# A nanobody against a HutD-family protein

An arginine, long and positively charged, stands on a strand of the target, a HutD-family protein from Kutzneria, beside loops rich in glycine and alanine. The binder facing this site is a nanobody. All structures here are computed, and every effect on binding is inferred from those models rather than measured.

Target sequence: MRAGEHRSVPWRNGGGRTREIAVRGAGTDFDWRLSLAEVERDGPFSVFEGHERIITVVRGAGMELTVDGQRHVVRPHEPFRFAGGSRTGCRLLAGPVVNLNVMSRDGAAVSVGVPAELGGGTVAVVVLDGEVSVGGERLGPFDVALLSEEPGTRVVAVSPNPVVAVVRLPSPPAA

Starting nanobody: DVQLVESGGGLVQPGGSLRLSCAASESNFRRRTMAWYRQGPGEQRELVAVIEKNGYPSYADSVKGRFTISRDNAKNMVYLLMSNLRPEDTAVYYCNRLFHDPWGQGTQVTVSS

Predicted structure:
């Protein structure tokens, strides 16, 4: 993704399983990856050695993750960070969920809240509820705006009280 | 503070139906994901059904296809329509915000022949 570019990725065409929304890098040696995935049954998650993973439940009642033997309740709209190399299993609390997955080698951040002016390092905005406008384009639930890392792009509420997830990459370490 | 009043429980034969109601006291109800839980004799409280603020429902496997959760945001009400009831559904039923305290009194559902 080049600076000054952004594009929208609608959810509805996916209809189902897992959709890779964005990736930087190649193959299994990617720098970061963004996806939306339906989890319809209990079971193990894939291992991503060398990456940190942040899961956010964006639809459904939530899940319990067992990460290297430790149980964690993952509530809707509360991002949960864990090592991608961990042995991870999922138990659904009450039916299927849709997860926003952020995997990164050098770290990432996900925040959930009301629309606001976006800070530096923002790479994606995911609509969790309601409607917003980004760069003049109207987005609804589970639509994604992929952004350059320039600050100053604004997410504008279109419906009352929308909720978004903002995905940021921290500044790279100085060389 | 949220006050929650459950009602509509009772004694019913297997295969019967009941409709539970939950009155919530607060105007911020429209912003909340709401849930029904149940607690059977000697058991822990378990999640039964969830409804998101936009009306999207989710169900535990044990009740899917038999129970329907709904909400009326204008009246600050949540409902649970229970159909094809079984003795295993016997419990005190509670509504609440998903993952929150405190609890109301609940409403007893007893399924017995």
């Amino acid at each position: 993704m080049r600076a000054g570019e952004h594009r929208s990725v609608p959810w509805r065409n996916g209809g189902g399983r897992t959709r890779e929304i964005a990736v930087r890098g190649a193959g299994t040696d990617f720098d970061w990856r963004l996806s939306l995935a339906e989890v319809e049954r209990d079971g193990p998650f894939s291992v991503f050695e060398g990456h940190e993973r942040i899961i956010t439940v964006v639809r459904g009642a939530g899940m319990e993750l067992t990460v290297d033997g430790q149980r964690h309740v993952v509530r809707p709209h509360e991002p949960f960070r864990f090592a991608g190399g961990s042995r991870t299993g999922c138990r659904l609390l009450a039916g299927p969920v849709v997860n926003l997955n952020v995997m990164s080698r050098d770290g990432a951040a996900v925040s959930v809240g009301v629309p606001a002016e976006l800070g530096g390092g923002t790479v994606a905005v995911v609509v969790l509820d309601g409607e917003v406008s980004v760069g003049g384009e109207r987005l609804g639930p589970f639509d994604v705006a992929l952004l350059s890392e320039e600050p100053g792009t604004r997410v504008v509420a279109v419906s009352p009280n929308p909720v978004v997830a903002v995905v940021r990459l921290p500044s790279p370490p100085a060389a | 503070d949220v006050q929650l009043v459950e009602s509509g429980g009772g004694l019913v034969q297997p295969g019967g139906s009941l409709r539970l109601s939950c009155a919530a006291s607060e105007s911020n109800f429209r912003r909340r994901t709401m849930a029904w839980y149940r607690q059977g004799p000697g058991e822990q409280r378990e999640l039964v059904a969830v409804i998101e603020k936009n009306g999207y429902p989710s169900y535990a496997d044990s009740v899917k296809g038999r129970f329907t959760i709904s909400r009326d945001n204008a009246k600050n009400m949540v409902y649970l329509l229970m159909s094809n009831l079984r003795p295993e559904d016997t419990a005190v039923y509670y509504c609440n915000r998903l993952f929150h305290d405190p609890w109301g009194q609940g409403t007893q559902v007893t399924v017995s022949s």

Numbering runs sequentially along each chain, without an antibody numbering scheme. Every edit is in the binder, and each variant is compared with the parent, the best design so far.

## CDR2 and the target's loops

Q: What does Y59→I do in CDR2?

A: It is predicted to boost binding. Binder position 59 forms a backbone-to-backbone hydrogen bond with target G95 both before and after, and such a bond needs no particular side chain. Binder A60 now also rests against target A94, so the smaller residue may let this stretch settle closer. I59 is carried forward.

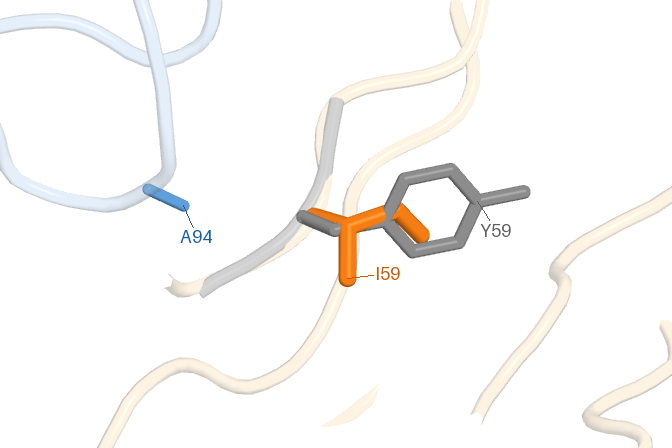
Y59→I near target A94, with the old side chain gray, the new one orange and target residues blue, as in all close-ups. Each close-up shows one of several predicted models, with close polar atoms joined by dashes; the discussion ignores those that don't recur across predictions.

Q: How does E52→D, also in CDR2, fare?

A: Predicted binding is greatly reduced. The parent's E52 forms a salt bridge with target R59 and a hydrogen bond to the backbone of target G60, whereas the variant cannot be placed reliably. Aspartate keeps the charge but is one carbon shorter, so reach probably matters.

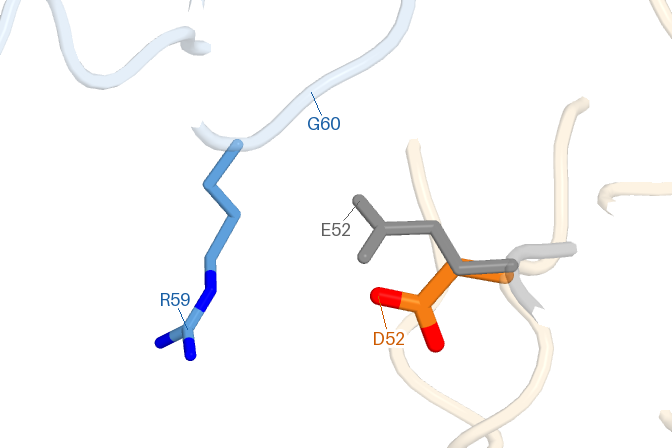
E52→D with target R59 and G60.

## CDR3 and CDR1

Q: What follows from L98→V in CDR3?

A: The edit is computed to be strongly unfavorable. Binder L98 lies against target P76, and with valine the model finds no convincing arrangement of the complex. The shorter side chain may fail to reach the proline in this parent, though no dependable structure is available to confirm that.

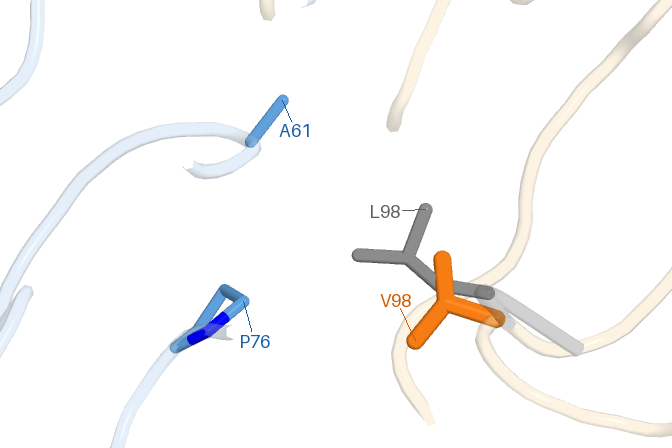
L98→V laid onto the earlier design's pose, with target A61 and P76.

Q: And F99→D, at the next position?

A: This is predicted to diminish binding sharply. The binder's F99 ring nestles among target V73, R75, P76 and L93, while the aspartate variant has no trustworthy pose. An acid might seem a good partner for R75, but it probably cannot replace a ring on this largely nonpolar patch, where shedding water is costly for a charge.

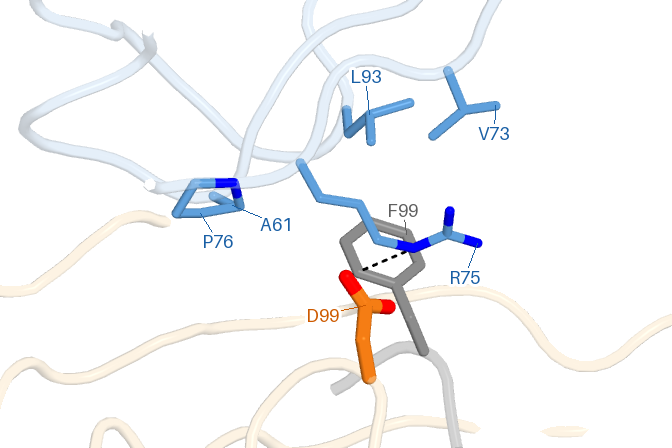
F99→D with target A61, V73, R75, P76 and L93.

Q: What is the effect of R31→I in CDR1?

A: Predicted binding is much reduced. Binder R31 leans on target N161, and the model cannot dock the isoleucine variant with confidence. A long, polar side chain plausibly suits an asparagine better than a short, greasy one, although this modest contact hardly explains so large a loss.

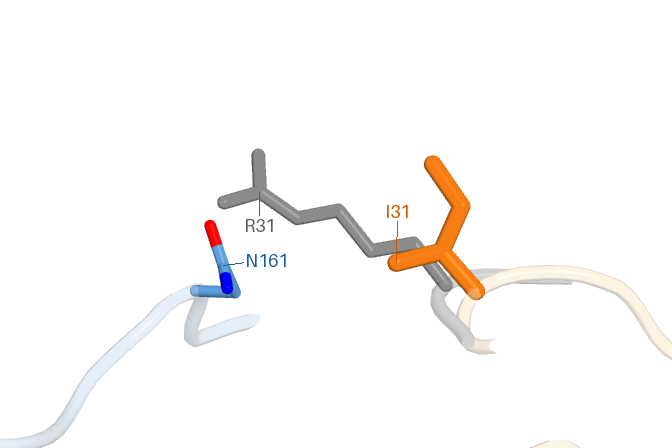
R31→I with target N161.

## The charged and aromatic side chains

Q: What happens when K53→R in CDR2 is combined with F99→Y in CDR3?

A: Together they are predicted to boost binding. Binder R53 does what lysine did, lying against target D129, forming a salt bridge with it and hydrogen bonding to the backbone of target N161. Binder Y99 loses the contact with target V73, stays against R75, P76 and L93, and adds a hydrogen bond to the backbone of target A61, presumably through its hydroxyl. Neither edit is tested alone, so the credit cannot be divided. Both enter the parent.

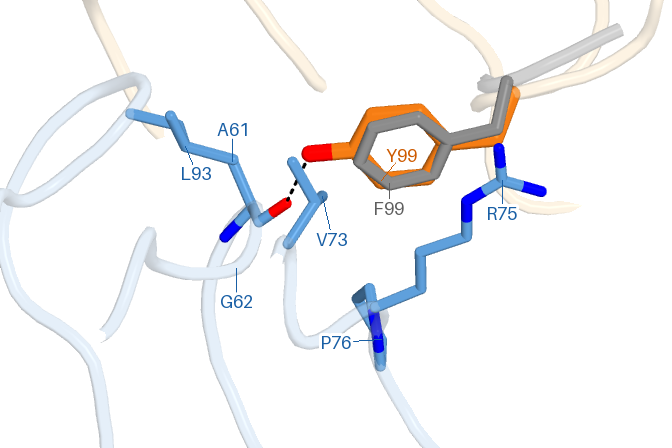
F99→Y with target A61, G62, V73, R75, P76 and L93.

Q: Where does Y56→V in CDR2 lead?

A: It is computed to be highly unfavorable. Binder Y56 rests against target R59, and with valine the placement of the nanobody becomes uncertain. An aromatic face can lie along an arginine and interact with its positive charge, which a small aliphatic group cannot match.

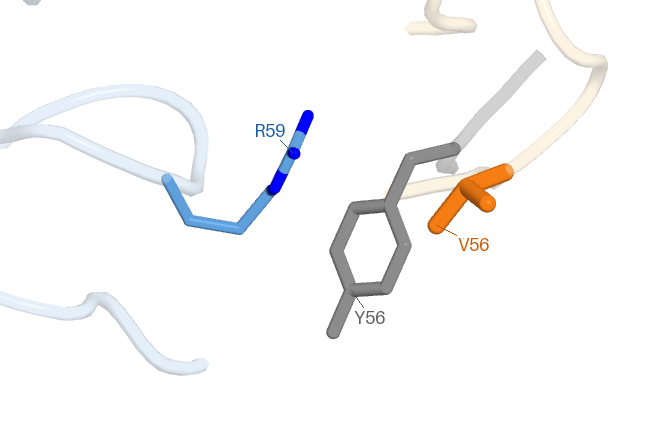
Y56→V with target R59.

Q: What about Y99→D in CDR3?

A: Predicted binding is again greatly reduced. No credible complex emerges to replace the one in which binder Y99 bonds to the backbone of target A61 and covers R75, P76 and L93. Aspartate has now fared badly against both phenylalanine and tyrosine, suggesting that this position needs an uncharged ring's broad surface.

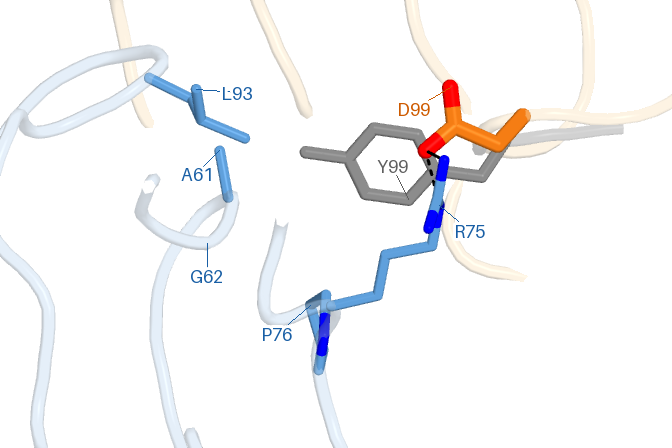
Y99→D with target A61, G62, R75, P76 and L93.

Q: How does Y56→Q compare with the parent?

A: The edit is predicted to diminish binding severely. Glutamine is longer than valine and can form hydrogen bonds, yet it too leaves the pose unresolved. With both a polar and a nonpolar replacement faring poorly, the likeliest inference is that binder Y56 contributes through its ring against target R59.

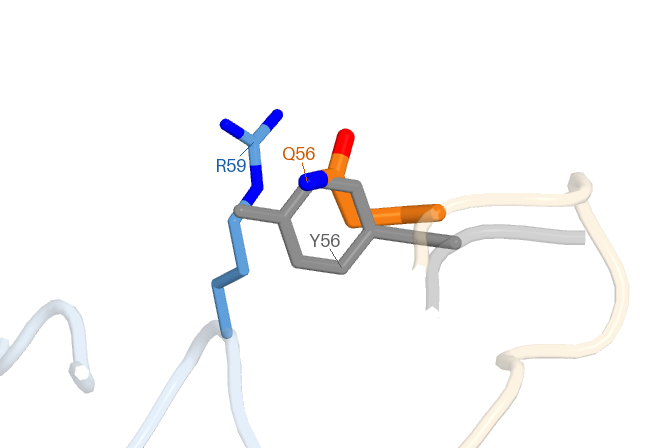
Y56→Q with target R59.

## Around target A61, P76 and G95

Q: What does V50→A do in CDR2?

A: Predicted binding is improved. Binder V50 presses against target A61, whereas alanine only grazes it. Less contact does not by itself explain a gain, but valine may be slightly too bulky for the loop to sit comfortably. A50 is kept.

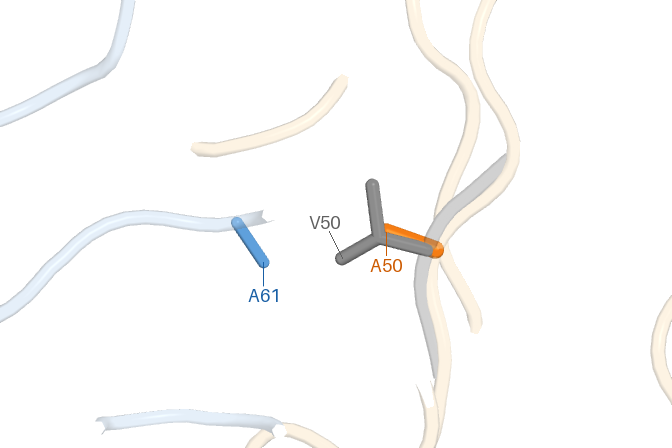
V50→A with target A61.

Q: What does L98→V do in the present parent?

A: This time it is computed to be favorable. Binder L98 touches target A61 and P76, while V98 lies against R75 and P76 and hydrogen bonds to R75 through its own backbone.

The wider interface shifts too. Binder T33 meets target P76, A50 settles on target A61, and E52 lies closer along target R59. In exchange, binder L47 leaves target A94, I59 loses its bond to target G95, and Y99 loses its bond to target A61.

Since the same edit was first tried, the parent has acquired R53, Y99 and A50. One or more of them presumably permits this new seating, so an edit's value depends on its background. V98 joins the parent.

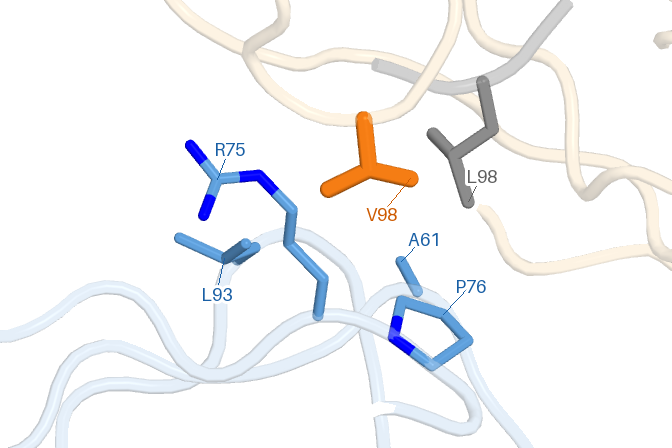
L98→V with target A61, R75, P76 and L93.

Q: What comes of the reversion I59→Y in CDR2?

A: Predicted binding is essentially unchanged. Binder I59 now only brushes target A94 and G95, and tyrosine restores the backbone bond to G95 without a net gain. Isoleucine's earlier advantage thus seems to depend on the surrounding residues. The parent keeps I59.

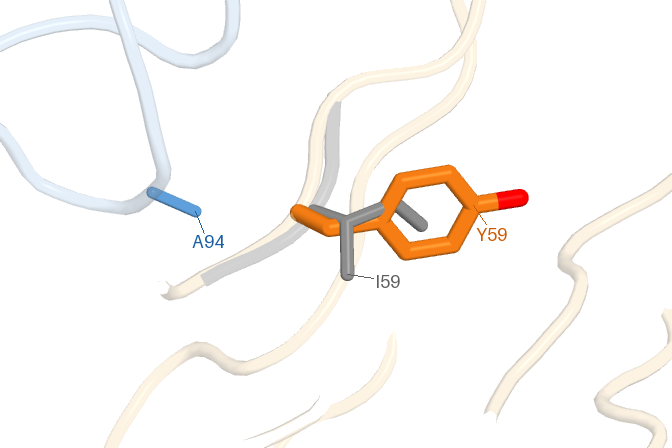
I59→Y with target A94.

Q: What if A50→W accompanies I59→Y?

A: The pair is predicted to diminish binding drastically. In the parent, binder A50 sits against target A61 and I59 skims target A94 and G95, but the variant yields no reliable complex. Because I59→Y alone is neutral in this parent, tryptophan is the likely cause. Crowding at position 50 would also fit the gain from valine to alanine.

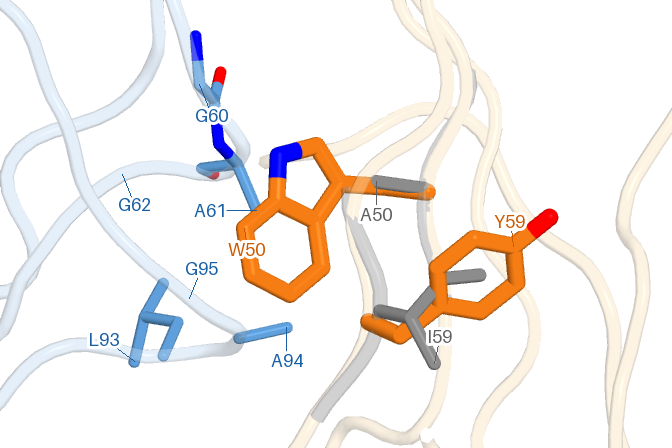
A50→W and I59→Y laid onto the earlier design's pose, with target G60, A61, G62, L93, A94 and G95.

## Along target R59, G60 and R75

Q: How does E52→D fare in this background?

A: Predicted binding is reduced, though less steeply than before. Binder E52 lies along target R59, forms a salt bridge with it and bonds to the backbone of target G60. D52 holds no consistent contact with the target. Both parents therefore point to a need for glutamate's length as well as its charge.

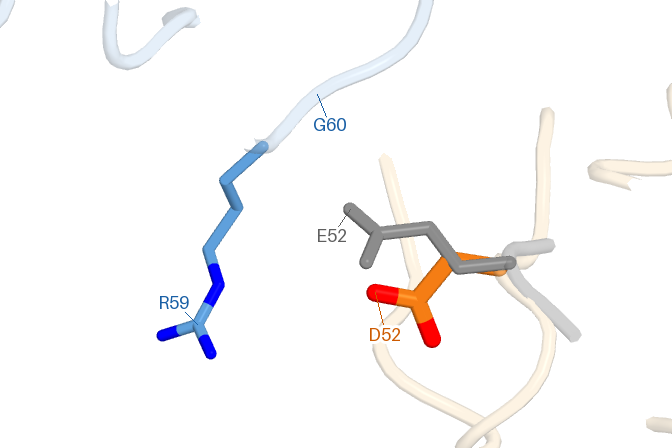
E52→D with target R59 and G60.

Q: What is the result of S58→I in CDR2?

A: It is computed to be very unfavorable. Binder S58 makes only glancing contact with target G60, A61 and A94, and isoleucine fits snugly against them. However, binder A50 loses target A61, and binder A60 loses target A94. The added bulk may act as a wedge, gaining local contact while holding its neighbors away.

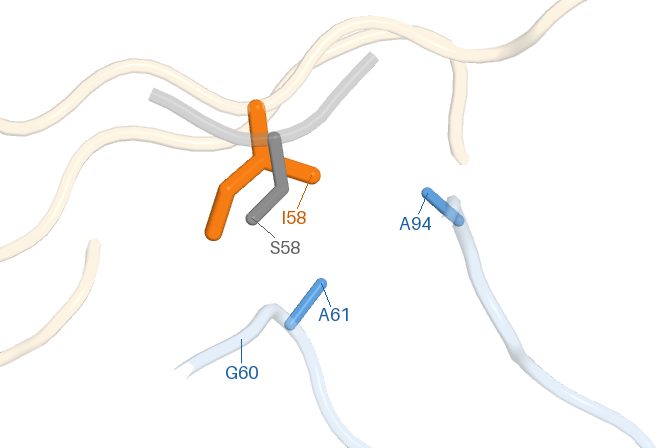
S58→I with target G60, A61 and A94.

Q: What do V98→L and Y99→L do together in CDR3?

A: They are predicted to diminish binding substantially. Binder L98 returns to target A61 and P76, giving up valine's contact and backbone bond with R75. Binder L99 keeps the backbone bond to target R75 that Y99 makes in the parent, and touches R75 and L93, but misses V73.

Binder L47 regains target A94, while T33, A50 and E52 lose their packing against target P76, A61 and R59, respectively. This partly undoes the shift that came with V98, so the reversion probably contributes. The cost of losing the ring is not isolated.

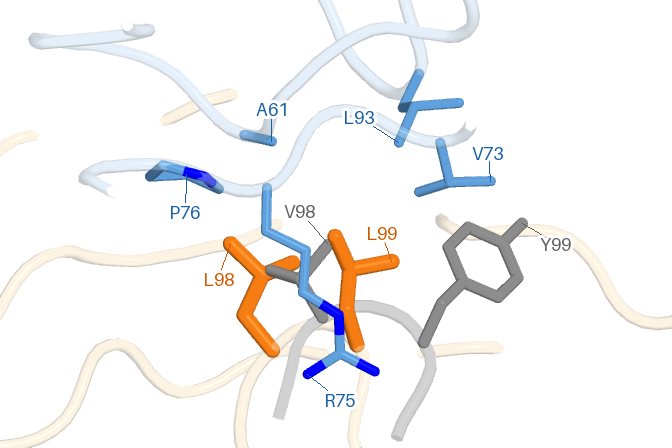
V98→L and Y99→L with target A61, V73, R75, P76 and L93.

## What the target wants

The best design carries V50→A, K53→R, Y59→I, L98→V and F99→Y. Its predicted binding is greatly improved over the start, and its interface is modelled with confidence.

Best nanobody: DVQLVESGGGLVQPGGSLRLSCAASESNFRRRTMAWYRQGPGEQRELVAAIERNGYPSIADSVKGRFTISRDNAKNMVYLLMSNLRPEDTAVYYCNRVYHDPWGQGTQVTVSS

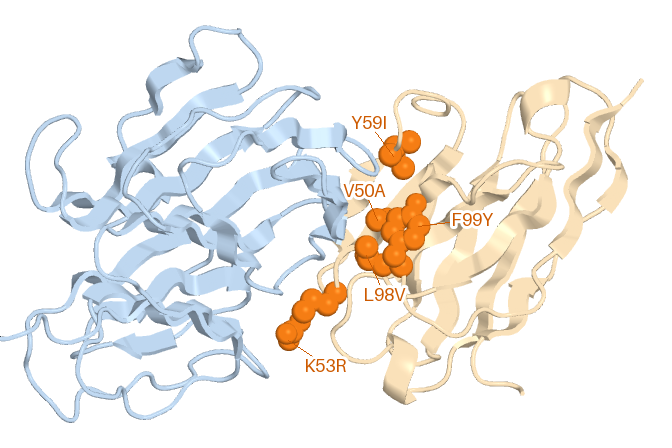
The final complex, with the target pale blue, the binder pale orange and side chains that differ from the start as orange spheres.

Around target R59, the predictions favor a glutamate at binder position 52, long enough to reach both the arginine and the G60 backbone, and an aromatic ring at 56. They favor keeping binder R31 against target N161. Binder R53 pairs with target D129, bonds to the N161 backbone and touches V163, though its advantage over lysine is not established separately.

On the target's V73, R75, P76 and L93 patch, the predictions favor an aromatic residue at binder position 99. Valine is preferred at 98, but only in the background containing A50, R53 and Y99. Beside target A61, they favor small residues, alanine at binder 50 and serine at 58. Binder position 59 accepts isoleucine or tyrosine in the final setting.

The changes to avoid, according to these models, are a shorter acid at 52, aspartate at 99, loss of the ring at 56, isoleucine at 31, and added bulk at 50 or 58.